# A Three-Helix Minibinder on the Lipoprotein Carrier LolA

A single arginine stands out on this target. It projects from a strand whose surroundings are mostly greasy: valine, leucine and isoleucine side chains, with two phenylalanines on nearby helices. A partner for this surface has to bury oil and still answer a positive charge. The target is the outer membrane lipoprotein carrier protein LolA from Caulobacteraceae, which ferries lipoproteins across the periplasm. The binder is a 63-residue minibinder with three helices.

Every structure here is computed, and every effect on binding comes from a structure prediction model's scoring of the interface; nothing is measured.

Target sequence: MVMGGAGPSFAACADPFKLKAETGSFDFKQTRRLSTMKTPLISTGIASVRPGRVDWRVVKPVDVRLTITPGKITQSIQGGKAQAVGPASADPFLRSSGLFEILTGDYGALKRYYTISGAPAPGAGWKLALKPKDVNLGRFLSTIEIAGCGRAEAVTIRQANGDVIAIEMGAVRKG

Starting binder sequence: MIFLLIGAVEVIAYKLPKIPNKEEVIEEYIKEAKKQGYMEYISEKWLRRYLEEIIKQIKKKEQ

Structure prediction before any mutation:
């Protein structure tokens, strides 16, 4: 028996490319570091994943409910009327961003949109680095990094302008 | 572009208490979007309306 009880059994870290989208919910903490500001913007909330849909609810600092599908995002601010996040002309960028696949855990599908590097390590967490294949998306997005052992625990989005969005994701609860 | 639009509520919520003039907050945001080249894909008019609605919803009295 190793001192401190159970040792690591992380030989069972999943292959991120074999993960399937999973229904459930999780808590998150989001830190947005704008290149033009010294103070990071910290938000927390709860995300809910269902077939074809992610509900991303920021609870602090303002109640914002995002409804995310592969090709459309709407938001409701403080219980207000839902509004589109972006004009229809932006829908192709949303689709090719792979945002829905990132949030639902379907990382095999991301190979269509991204050049992916990084390696899973047996018994250690995996980490993937994504670079957009689409030149137009690449003008705005530098990289996405996704890390975890089972499902993603962290997503870091680096925009071309130097902004960084770091998302920490809790364990998925069924239901 | 998408992350700029998603993040707008958080940025505005942070800035409004410090810069209560909504036109100044909107103009800073539009200036940044112009620098990043977003106007090729979204109109300034659309973006201004989007930001104005966000501010309206944040300031809403009926909660």
């Amino acid at each position: 028996m190793v001192m401190g009880g159970a040792g690591p059994s992380f030989a069972a870290c999943a292959d991120p490319f074999k993960l399937k989208a999973e229904t459930g919910s999780f808590d998150f903490k989001q830190t947005r570091r704008l290149s033009t500001m010294k103070t990071p913007l910290i938000s927390t909330g709860i995300a809910s994943v269902r077939p074809g849909r992610v509900d991303w609810r920021v609870v602090k600092p303002v109640d914002v409910r995002l409804t995310i599908t592969p090709g459309k995002i709407t938001q409701s601010i403080q219980g207000g009327k839902a509004q589109a996040v972006g004009p229809a002309s932006a829908d192709p960028f949303l689709r090719s961003s792979g945002l829905f696949e990132i949030l639902t855990g379907d990382y095999g599908a991301l190979k269509r949109y991204y050049t992916i590097s990084g390696a899973p390590a047996p018994g250690a967490g995996w980490k993937l680095a994504l670079k957009p294949k689409d030149v137009n998306l690449g003008r705005f997005l530098s990289t996405i990094e996704i890390a975890g052992c089972g499902r993603a625990e962290a997503v870091t989005i680096r925009q071309a302008n130097g902004d960084v969005i770091a998302i920490e994701m809790g364990a998925v609860r069924k239901g | 572009m998408i992350f700029l639009l998603i993040g707008a509520v958080e940025v505005i919520a942070y800035k409004l208490p410090k810069i209560p003039n909504k036109e100044e907050v909107i103009e800073e945001y539009i200036k940044e979007a112009k620098k990043q080249g977003y106007m090729e894909y979204i109109s300034e008019k659309w973006l201004r309306r989007y930001l104005e609605e966000i501010i309206k919803q944040i300031k809403k009295k009926e909660q």

The distinctive residue is the target's Arg32. In the starting design, the binder's Glu10, on the first helix, forms a salt bridge with it and hydrogen-bonds to the target's Gln30 and Ser43. The start of the same helix covers target residues Ile73, Leu94, Ile157 and Ile165. The loop before the third helix meets the target's Phe93, Phe140 and Arg139, and the third helix runs past Pro87, Gln83, Gln75 and Ile77. This design is the first parent, and each trial is compared with the parent of the moment.

## Trial 1: W46L

The replacement W46L sits at the start of the binder's third helix. Computed binding goes down sharply, and the parent stays. In the parent, Trp46 lies against the target's Gly86 and Pro87; Leu46 keeps only a faint contact with Pro87. The binder's Gln36 gains a hydrogen bond to the target's Asn161, without rescuing the score. The likely reason is size: leucine is too small to replace the broad indole surface.

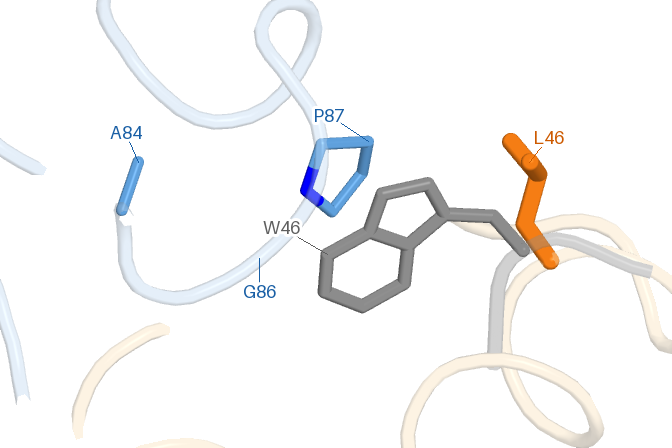
W46L near the target's Ala84, Gly86 and Pro87, with the old side chain in gray, the new one in orange and the target's residues in blue. Throughout, dashed lines are the polar contacts of just the one model drawn; some don't hold up in repeat predictions, and the text doesn't count them.

## Trial 2: M1R, F3L, E10D and Q63N

Four replacements come together: M1R and F3L at the front of the binder, E10D further along the first helix, and Q63N at the far end. The set is predicted to be strongly deleterious, and the parent is kept. Met1 had rested on the target's Phe93, Phe3 on Ile157 and Ile165, and Glu10 had paired with Arg32, while Gln63 had no steady contact. The model does not settle on a reliable placement for the variant, so no new contacts can be read. M1R may hurt by setting a charge against an oily ring, but the set cannot be divided into separate effects.

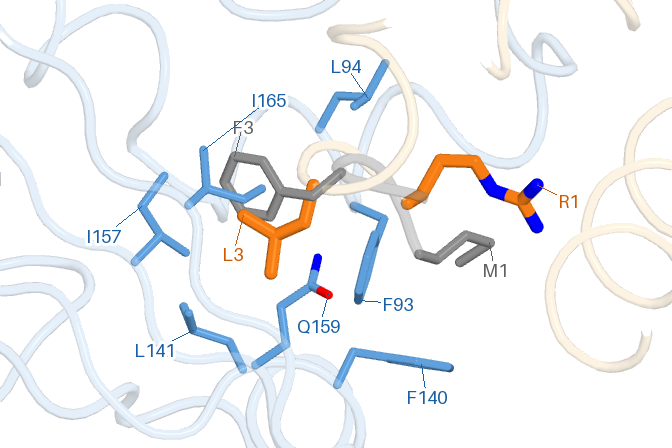
M1R and F3L near the target's Phe93, Leu94, Phe140, Ile157 and Ile165.

## Trial 3: Y50N

The replacement Y50N falls on the binder's third helix. It is predicted to be neutral, and the parent does not change. Tyr50 hydrogen-bonds to the target's Gln75 and lies along Gln75 and Gln83; Asn50 only grazes Val85. Elsewhere, the binder's Tyr41 loses its hydrogen bond to Arg139, while Phe3 gains contact with Gln159 and Ala13 with Val62. The visible losses at position 50 thus seem to cost little, perhaps because the small gains offset them.

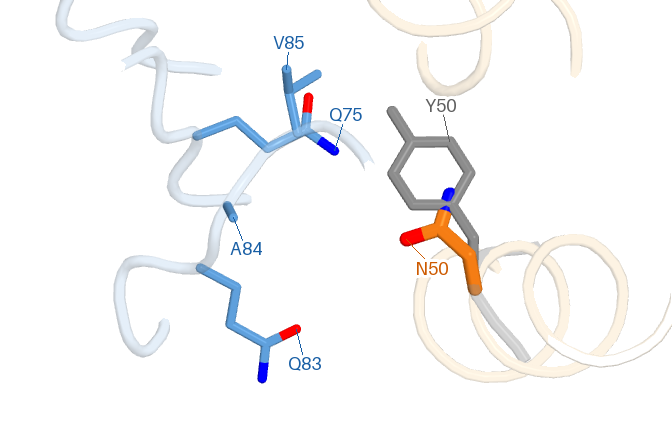
Y50N near the target's Gln75, Gln83, Ala84 and Val85.

## Trial 4: I2K, L5I, E40Q and I58F

This set joins I2K and L5I on the binder's first helix, E40Q in the loop before the third helix, and I58F on the third helix. Predicted binding is greatly reduced, so the parent remains. Ile2 had covered the target's Ile73 and Leu94, and Glu40 had formed a salt bridge with Arg139; Leu5 and Ile58 had made only light contacts. The variant's placement is too uncertain for its contacts to be trusted. A plausible contributor is the charged lysine, poorly suited to the oily patch under Ile2, though its share is unknown.

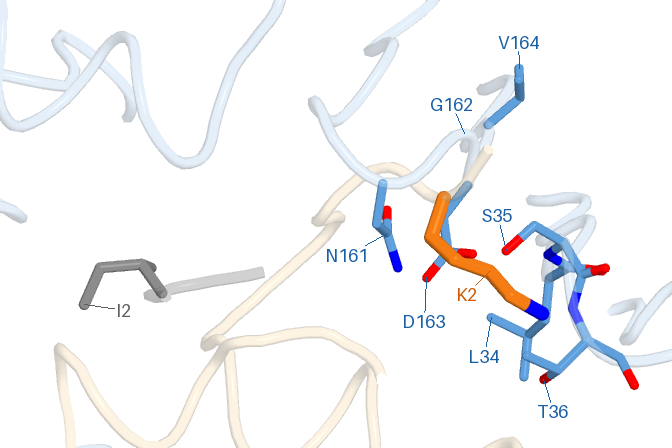
I2K, with the variant laid onto the earlier design's pose, near the target's Leu34, Thr36 and Asn161.

## Trial 5: E53D

The replacement E53D shortens an acidic side chain on the binder's third helix. Predicted binding is essentially unchanged, and the parent carries on. Glu53 rests against the target's Gln83, and Asp53 touches it only lightly. The binder's Tyr50 also loses its packing against Gln75 and Gln83, while Ile6 gains contact with the target's Leu66. The charge is the same in both residues, which may be why the shorter one is tolerated.

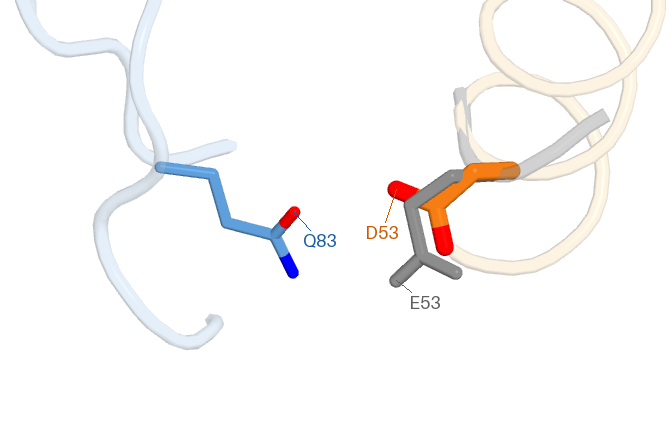
E53D near the target's Gln83.

## Trial 6: I6Y, A13G, Y38D and Y41R

Here I6Y and A13G alter the binder's first helix, while Y38D and Y41R alter the loop before the third. Computed binding falls by a large margin, and the parent is retained. Tyr41 had been well connected: its backbone hydrogen-bonds to the target's Ser89, its ring lies against Phe93 and Phe140, and its side chain hydrogen-bonds to Asn136 and Arg139. Tyr38 had also covered Phe140, whereas Ile6 and Ala13 had made slight contacts. No dependable arrangement emerges for the variant. Y41R would bring a positive charge towards the target's Arg139, a likely but unproven part of the loss.

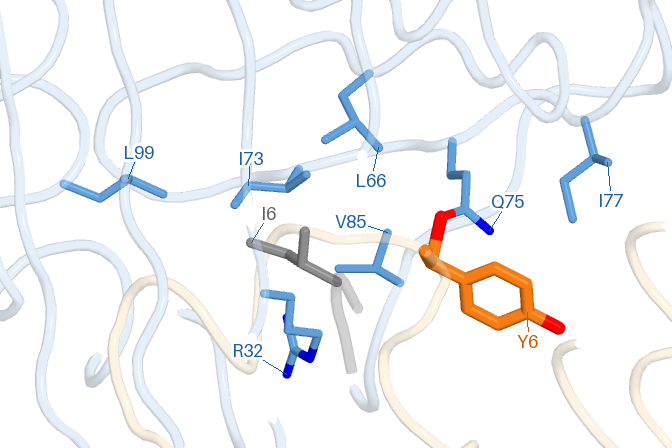
I6Y near the target's Arg32, Leu66, Ile73, Ile77 and Leu99.

## Trial 7: L5F, E10Q, Y38R and Q57L

The replacements are L5F and E10Q on the binder's first helix, Y38R in the loop, and Q57L on the third helix. Together they are predicted to be deleterious, plainly though not drastically, and the parent stands. Several contacts actually grow. Phe5 now covers the target's Val85, Gly86, Pro87 and Ala90, and Arg38 keeps Phe140 while adding a hydrogen bond to Gln159. Leu57 stays on Ile77, as Gln57 had. Gln10, however, gives up the contacts with Gln30, Arg32 and Ser43 for Pro61 and a hydrogen bond to the backbone of Val62. An uncharged glutamine cannot form the salt bridge with Arg32, which may outweigh the gains, although the set does not isolate it.

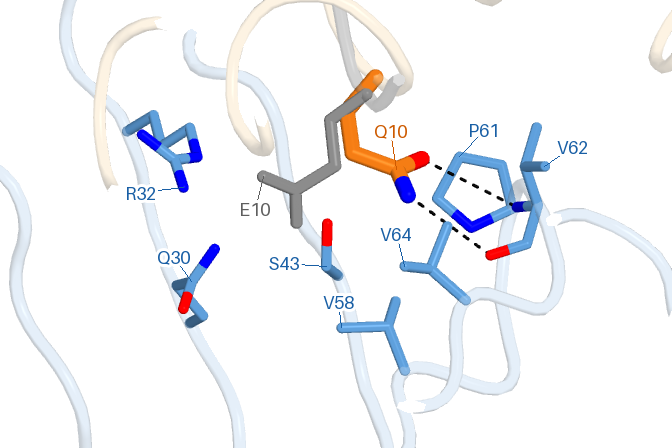
E10Q near the target's Gln30, Arg32, Ser43, Pro61 and Val62.

## Trial 8: F3Y

The replacement F3Y adds a hydroxyl to a ring near the start of the binder's first helix. It is predicted to be neutral, and the parent is unchanged. Phe3 touches the target's Ile157 and Ile165, and its backbone hydrogen-bonds to Arg32; Tyr3 keeps only Ile157. New contacts appear along the same helix, from Val11 to the target's Leu34, Ala13 to Val62 and Lys15 to Met37. Keeping an aromatic ring probably helps the position absorb the change.

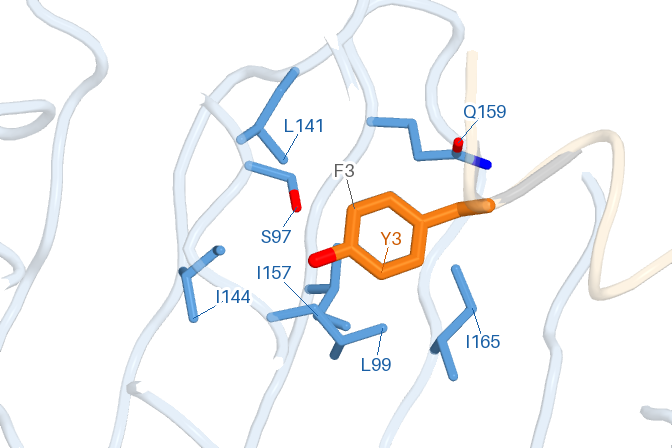
F3Y near the target's Leu99, Leu141, Ile157, Gln159 and Ile165.

## Trial 9: Y14K, Y41F, Q57K and I58V

This set places Y14K on the binder's first helix, Y41F in the loop, and Q57K and I58V on the third helix. Computed binding holds level, so the parent is not replaced. Lys14 still lies along the target's Met37 and Leu41 but leaves Thr39. Phe41 keeps the backbone hydrogen bond to Ser89 and the contacts with Phe93 and Phe140, losing the hydrogen bonds to Asn136 and Arg139. Lys57 stays on Ile77 and gains a hydrogen bond to Gln83, while Val58 makes only light contacts, as Ile58 did. The surviving aromatic contacts at position 41 may soften the loss of its hydroxyl, but gains elsewhere could also hide a cost.

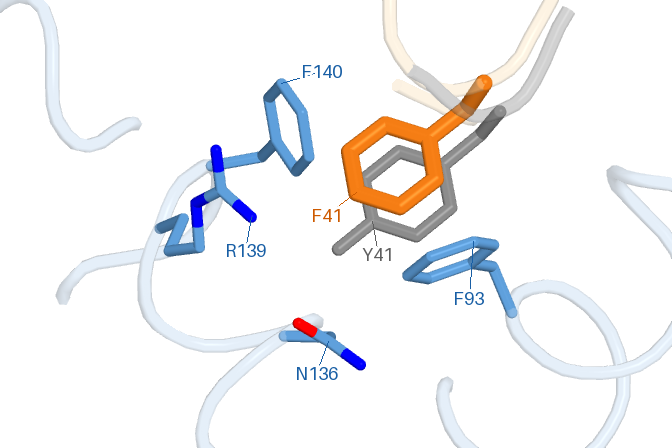
Y41F near the target's Phe93, Asn136, Arg139 and Phe140.

## Trial 10: E10D, V11M, E40K and I42L

Two replacements, E10D and V11M, are neighbours on the binder's first helix; E40K and I42L lie in the loop before the third. The set is expected to hurt binding badly, and the parent is kept. Glu10 had held the target's Arg32, Gln30 and Ser43, Val11 had covered Leu41, Glu40 had paired with Arg139, and Ile42 had rested on Pro87. The model gives no trustworthy position for any of the new side chains. E40K turns an attraction to Arg139 into a likely repulsion, one candidate cause among four.

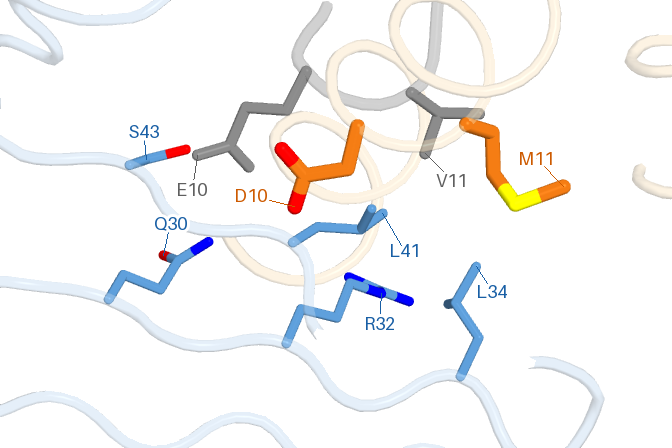
E10D and V11M near the target's Gln30, Arg32, Leu34, Leu41 and Ser43.

## Trial 11: F3L

The replacement F3L stands alone this time, near the start of the binder's first helix. Predicted binding is reduced, a plain loss, and the parent stays. Leu3 keeps the target's Ile157 and Ile165 and even adds Gln159, but the backbone hydrogen bond to Arg32 disappears. That bond is also missing with F3Y, which is neutral, so it is a weak explanation. The better inference is that leucine lacks the aromatic ring that phenylalanine and tyrosine share.

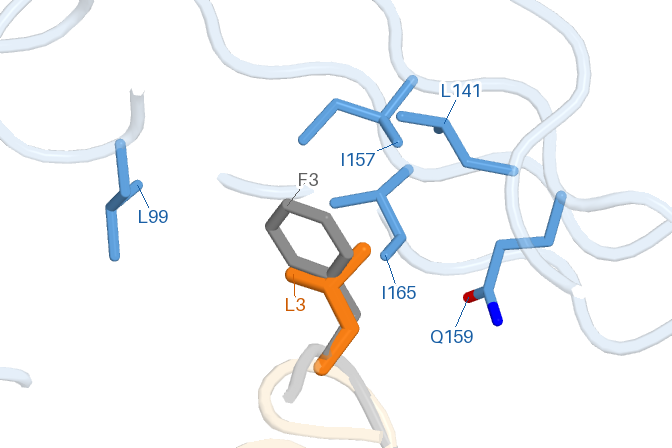
F3L near the target's Leu99, Leu141, Ile157, Gln159 and Ile165.

## Trial 12: L4F

The replacement L4F is on the binder's first helix, at a position with no steady target contact in the parent. Computed binding goes up, and the variant becomes the new parent. Phe4 itself only brushes the target's Gln159. Its neighbours change more: the binder's Ile2 now reaches Phe93, and Phe3 reaches Leu99. The effect may be indirect, through those neighbours, but the contacts do not fully explain it.

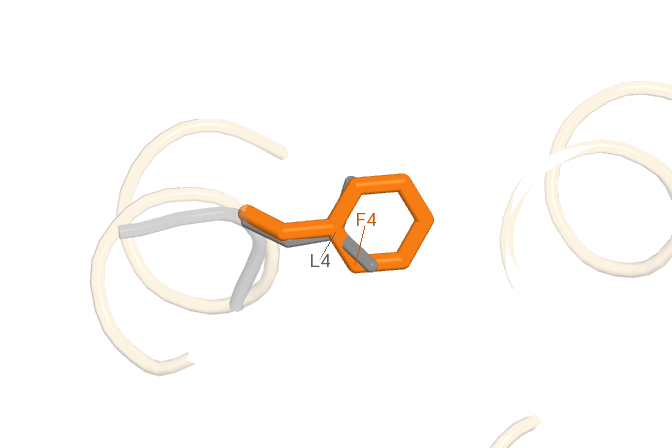
L4F, with no target residue close enough to be drawn.

## Trial 13: Q57N

The replacement Q57N, on the binder's third helix, is tested on the parent that carries L4F. It is predicted to be neutral, and that parent remains. Gln57 rests on the target's Ile77 and hydrogen-bonds to the backbone of Ile77 and Lys81. Asn57 keeps the packing but loses both hydrogen bonds, and the binder's Ile58 loses its backbone hydrogen bond to Gln78. Val9 gains contact with Val62. The shorter amide probably reaches less far, at little predicted cost.

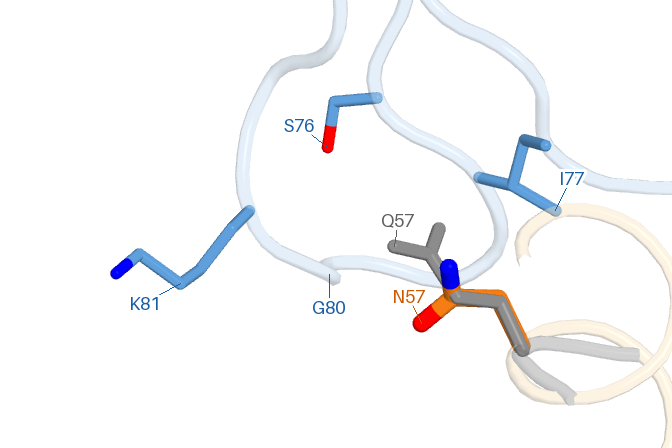
Q57N near the target's Ser76, Ile77, Gly80 and Lys81.

## Trial 14: F3L, E10Y, V11I and Q57M

Three replacements, F3L, E10Y and V11I, fall on the binder's first helix, and Q57M on the third. Predicted binding is heavily reduced, and the L4F parent is retained. Leu3 lies on the target's Ile157 and Ile165 but no longer on Leu99. Tyr10 leans on Arg32 and Val58, without the salt bridge or the hydrogen bonds to Gln30 and Ser43. Ile11 shifts from Leu41 to Leu34, and Met57 stays on Ile77. The binder's Met1 and Ile2 also let go of Phe93. Losing the acidic partner for Arg32 probably contributes, alongside F3L, which lowers the prediction by itself in the earlier parent.

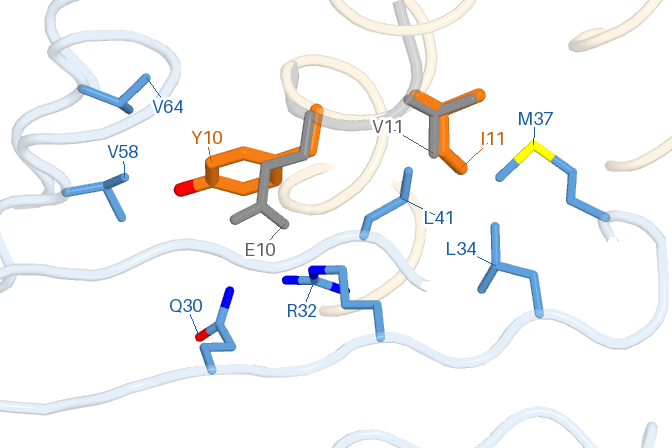
E10Y and V11I near the target's Gln30, Arg32, Leu34, Leu41 and Val58.

## Trial 15: V9I, Y41F, W46F and K61E

The set comprises V9I on the binder's first helix, Y41F in the loop, and W46F and K61E on the third helix. It is predicted to be strongly deleterious, so the parent holds. Val9 had sat on the target's Val64 and Ile77, Tyr41 had bridged Ser89, Phe93, Arg139 and Phe140, and Trp46 had covered Gly86 and Pro87; Lys61 had no steady contact. The modelled complex is too unsure to show what replaces them. Phenylalanine is smaller than tryptophan, so W46F may matter, but nothing here separates it from the rest.

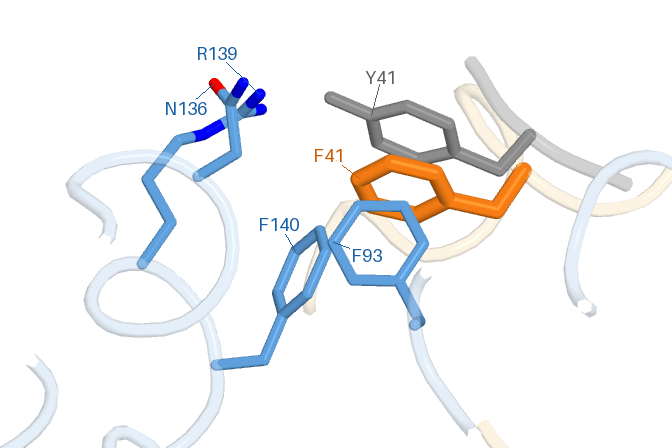
Y41F, with the variant laid onto the earlier design's pose, near the target's Phe93, Asn136, Arg139 and Phe140.

## Trial 16: V9T, Y50F, K61G and E62N

The last set pairs V9T on the binder's first helix with Y50F, K61G and E62N on the third. Predicted binding is improved, and the variant becomes the parent. Thr9 keeps the target's Val64 and Ile77 and adds a hydrogen bond to Gln75. Phe50 gives up Gln75 but stays on Gln83 and Val85. Asn62 gains a hydrogen bond to Gln78, which Gly61 touches lightly. Against this, the backbone of the binder's Phe3 loses its hydrogen bond to Arg32, and Tyr14 loses one to Thr39. The new polar contacts with glutamines may account for the gain, though no single replacement can claim it.

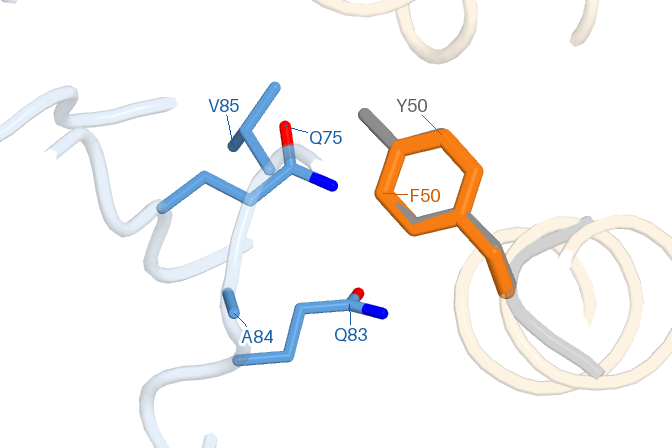
Y50F near the target's Gln75, Gln83, Ala84 and Val85.

## The resulting design

The best design overall is this last parent, which carries L4F, V9T, Y50F, K61G and E62N. Its computed binding is far better than that of the starting design.

Final binder sequence: MIFFLIGATEVIAYKLPKIPNKEEVIEEYIKEAKKQGYMEYISEKWLRRFLEEIIKQIKKGNQ

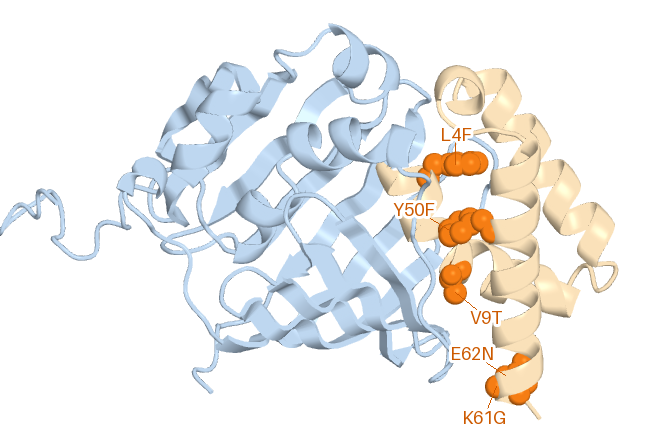
The whole final complex, with the target in pale blue, the binder in pale orange and the side chains that differ from the start as orange spheres.

## What this target wants from a binder

The predictions favor a large aromatic side chain at binder position 46, against the target's Gly86 and Pro87. Tryptophan serves there, and leucine alone costs a great deal. Position 3, over Ile157, also favors an aromatic: tyrosine is neutral, while leucine is worse. Position 4 gains from phenylalanine, for reasons the contacts leave open.

Arg32 appears to want an acid. Glu10 remains in the best design, and aspartate, glutamine and tyrosine appear there only in sets that score lower, so the preference is likely but not isolated. Glu40 opposite Arg139 is a similar case: glutamine and lysine occur only in failing sets. Near Phe93 and Phe140, position 41 suits an aromatic. Phenylalanine appears there in one neutral set and one poor one, and arginine only in a poor one. Ile2 fits the oily ground by Phe93 and Leu94, where lysine is a doubtful choice.

The third helix is more forgiving along the glutamines. Position 50 accepts asparagine alone and phenylalanine within an improved set, position 53 accepts aspartate, and position 57 accepts asparagine. Threonine at 9 and asparagine at 62 belong to the improved set, with hydrogen bonds to Gln75 and Gln78, but their separate worth is untested. The predictions therefore favor keeping the aromatic and acidic anchors, avoiding small side chains at 46 and mismatched charges near the arginines, and exploring polar variation beside the glutamines.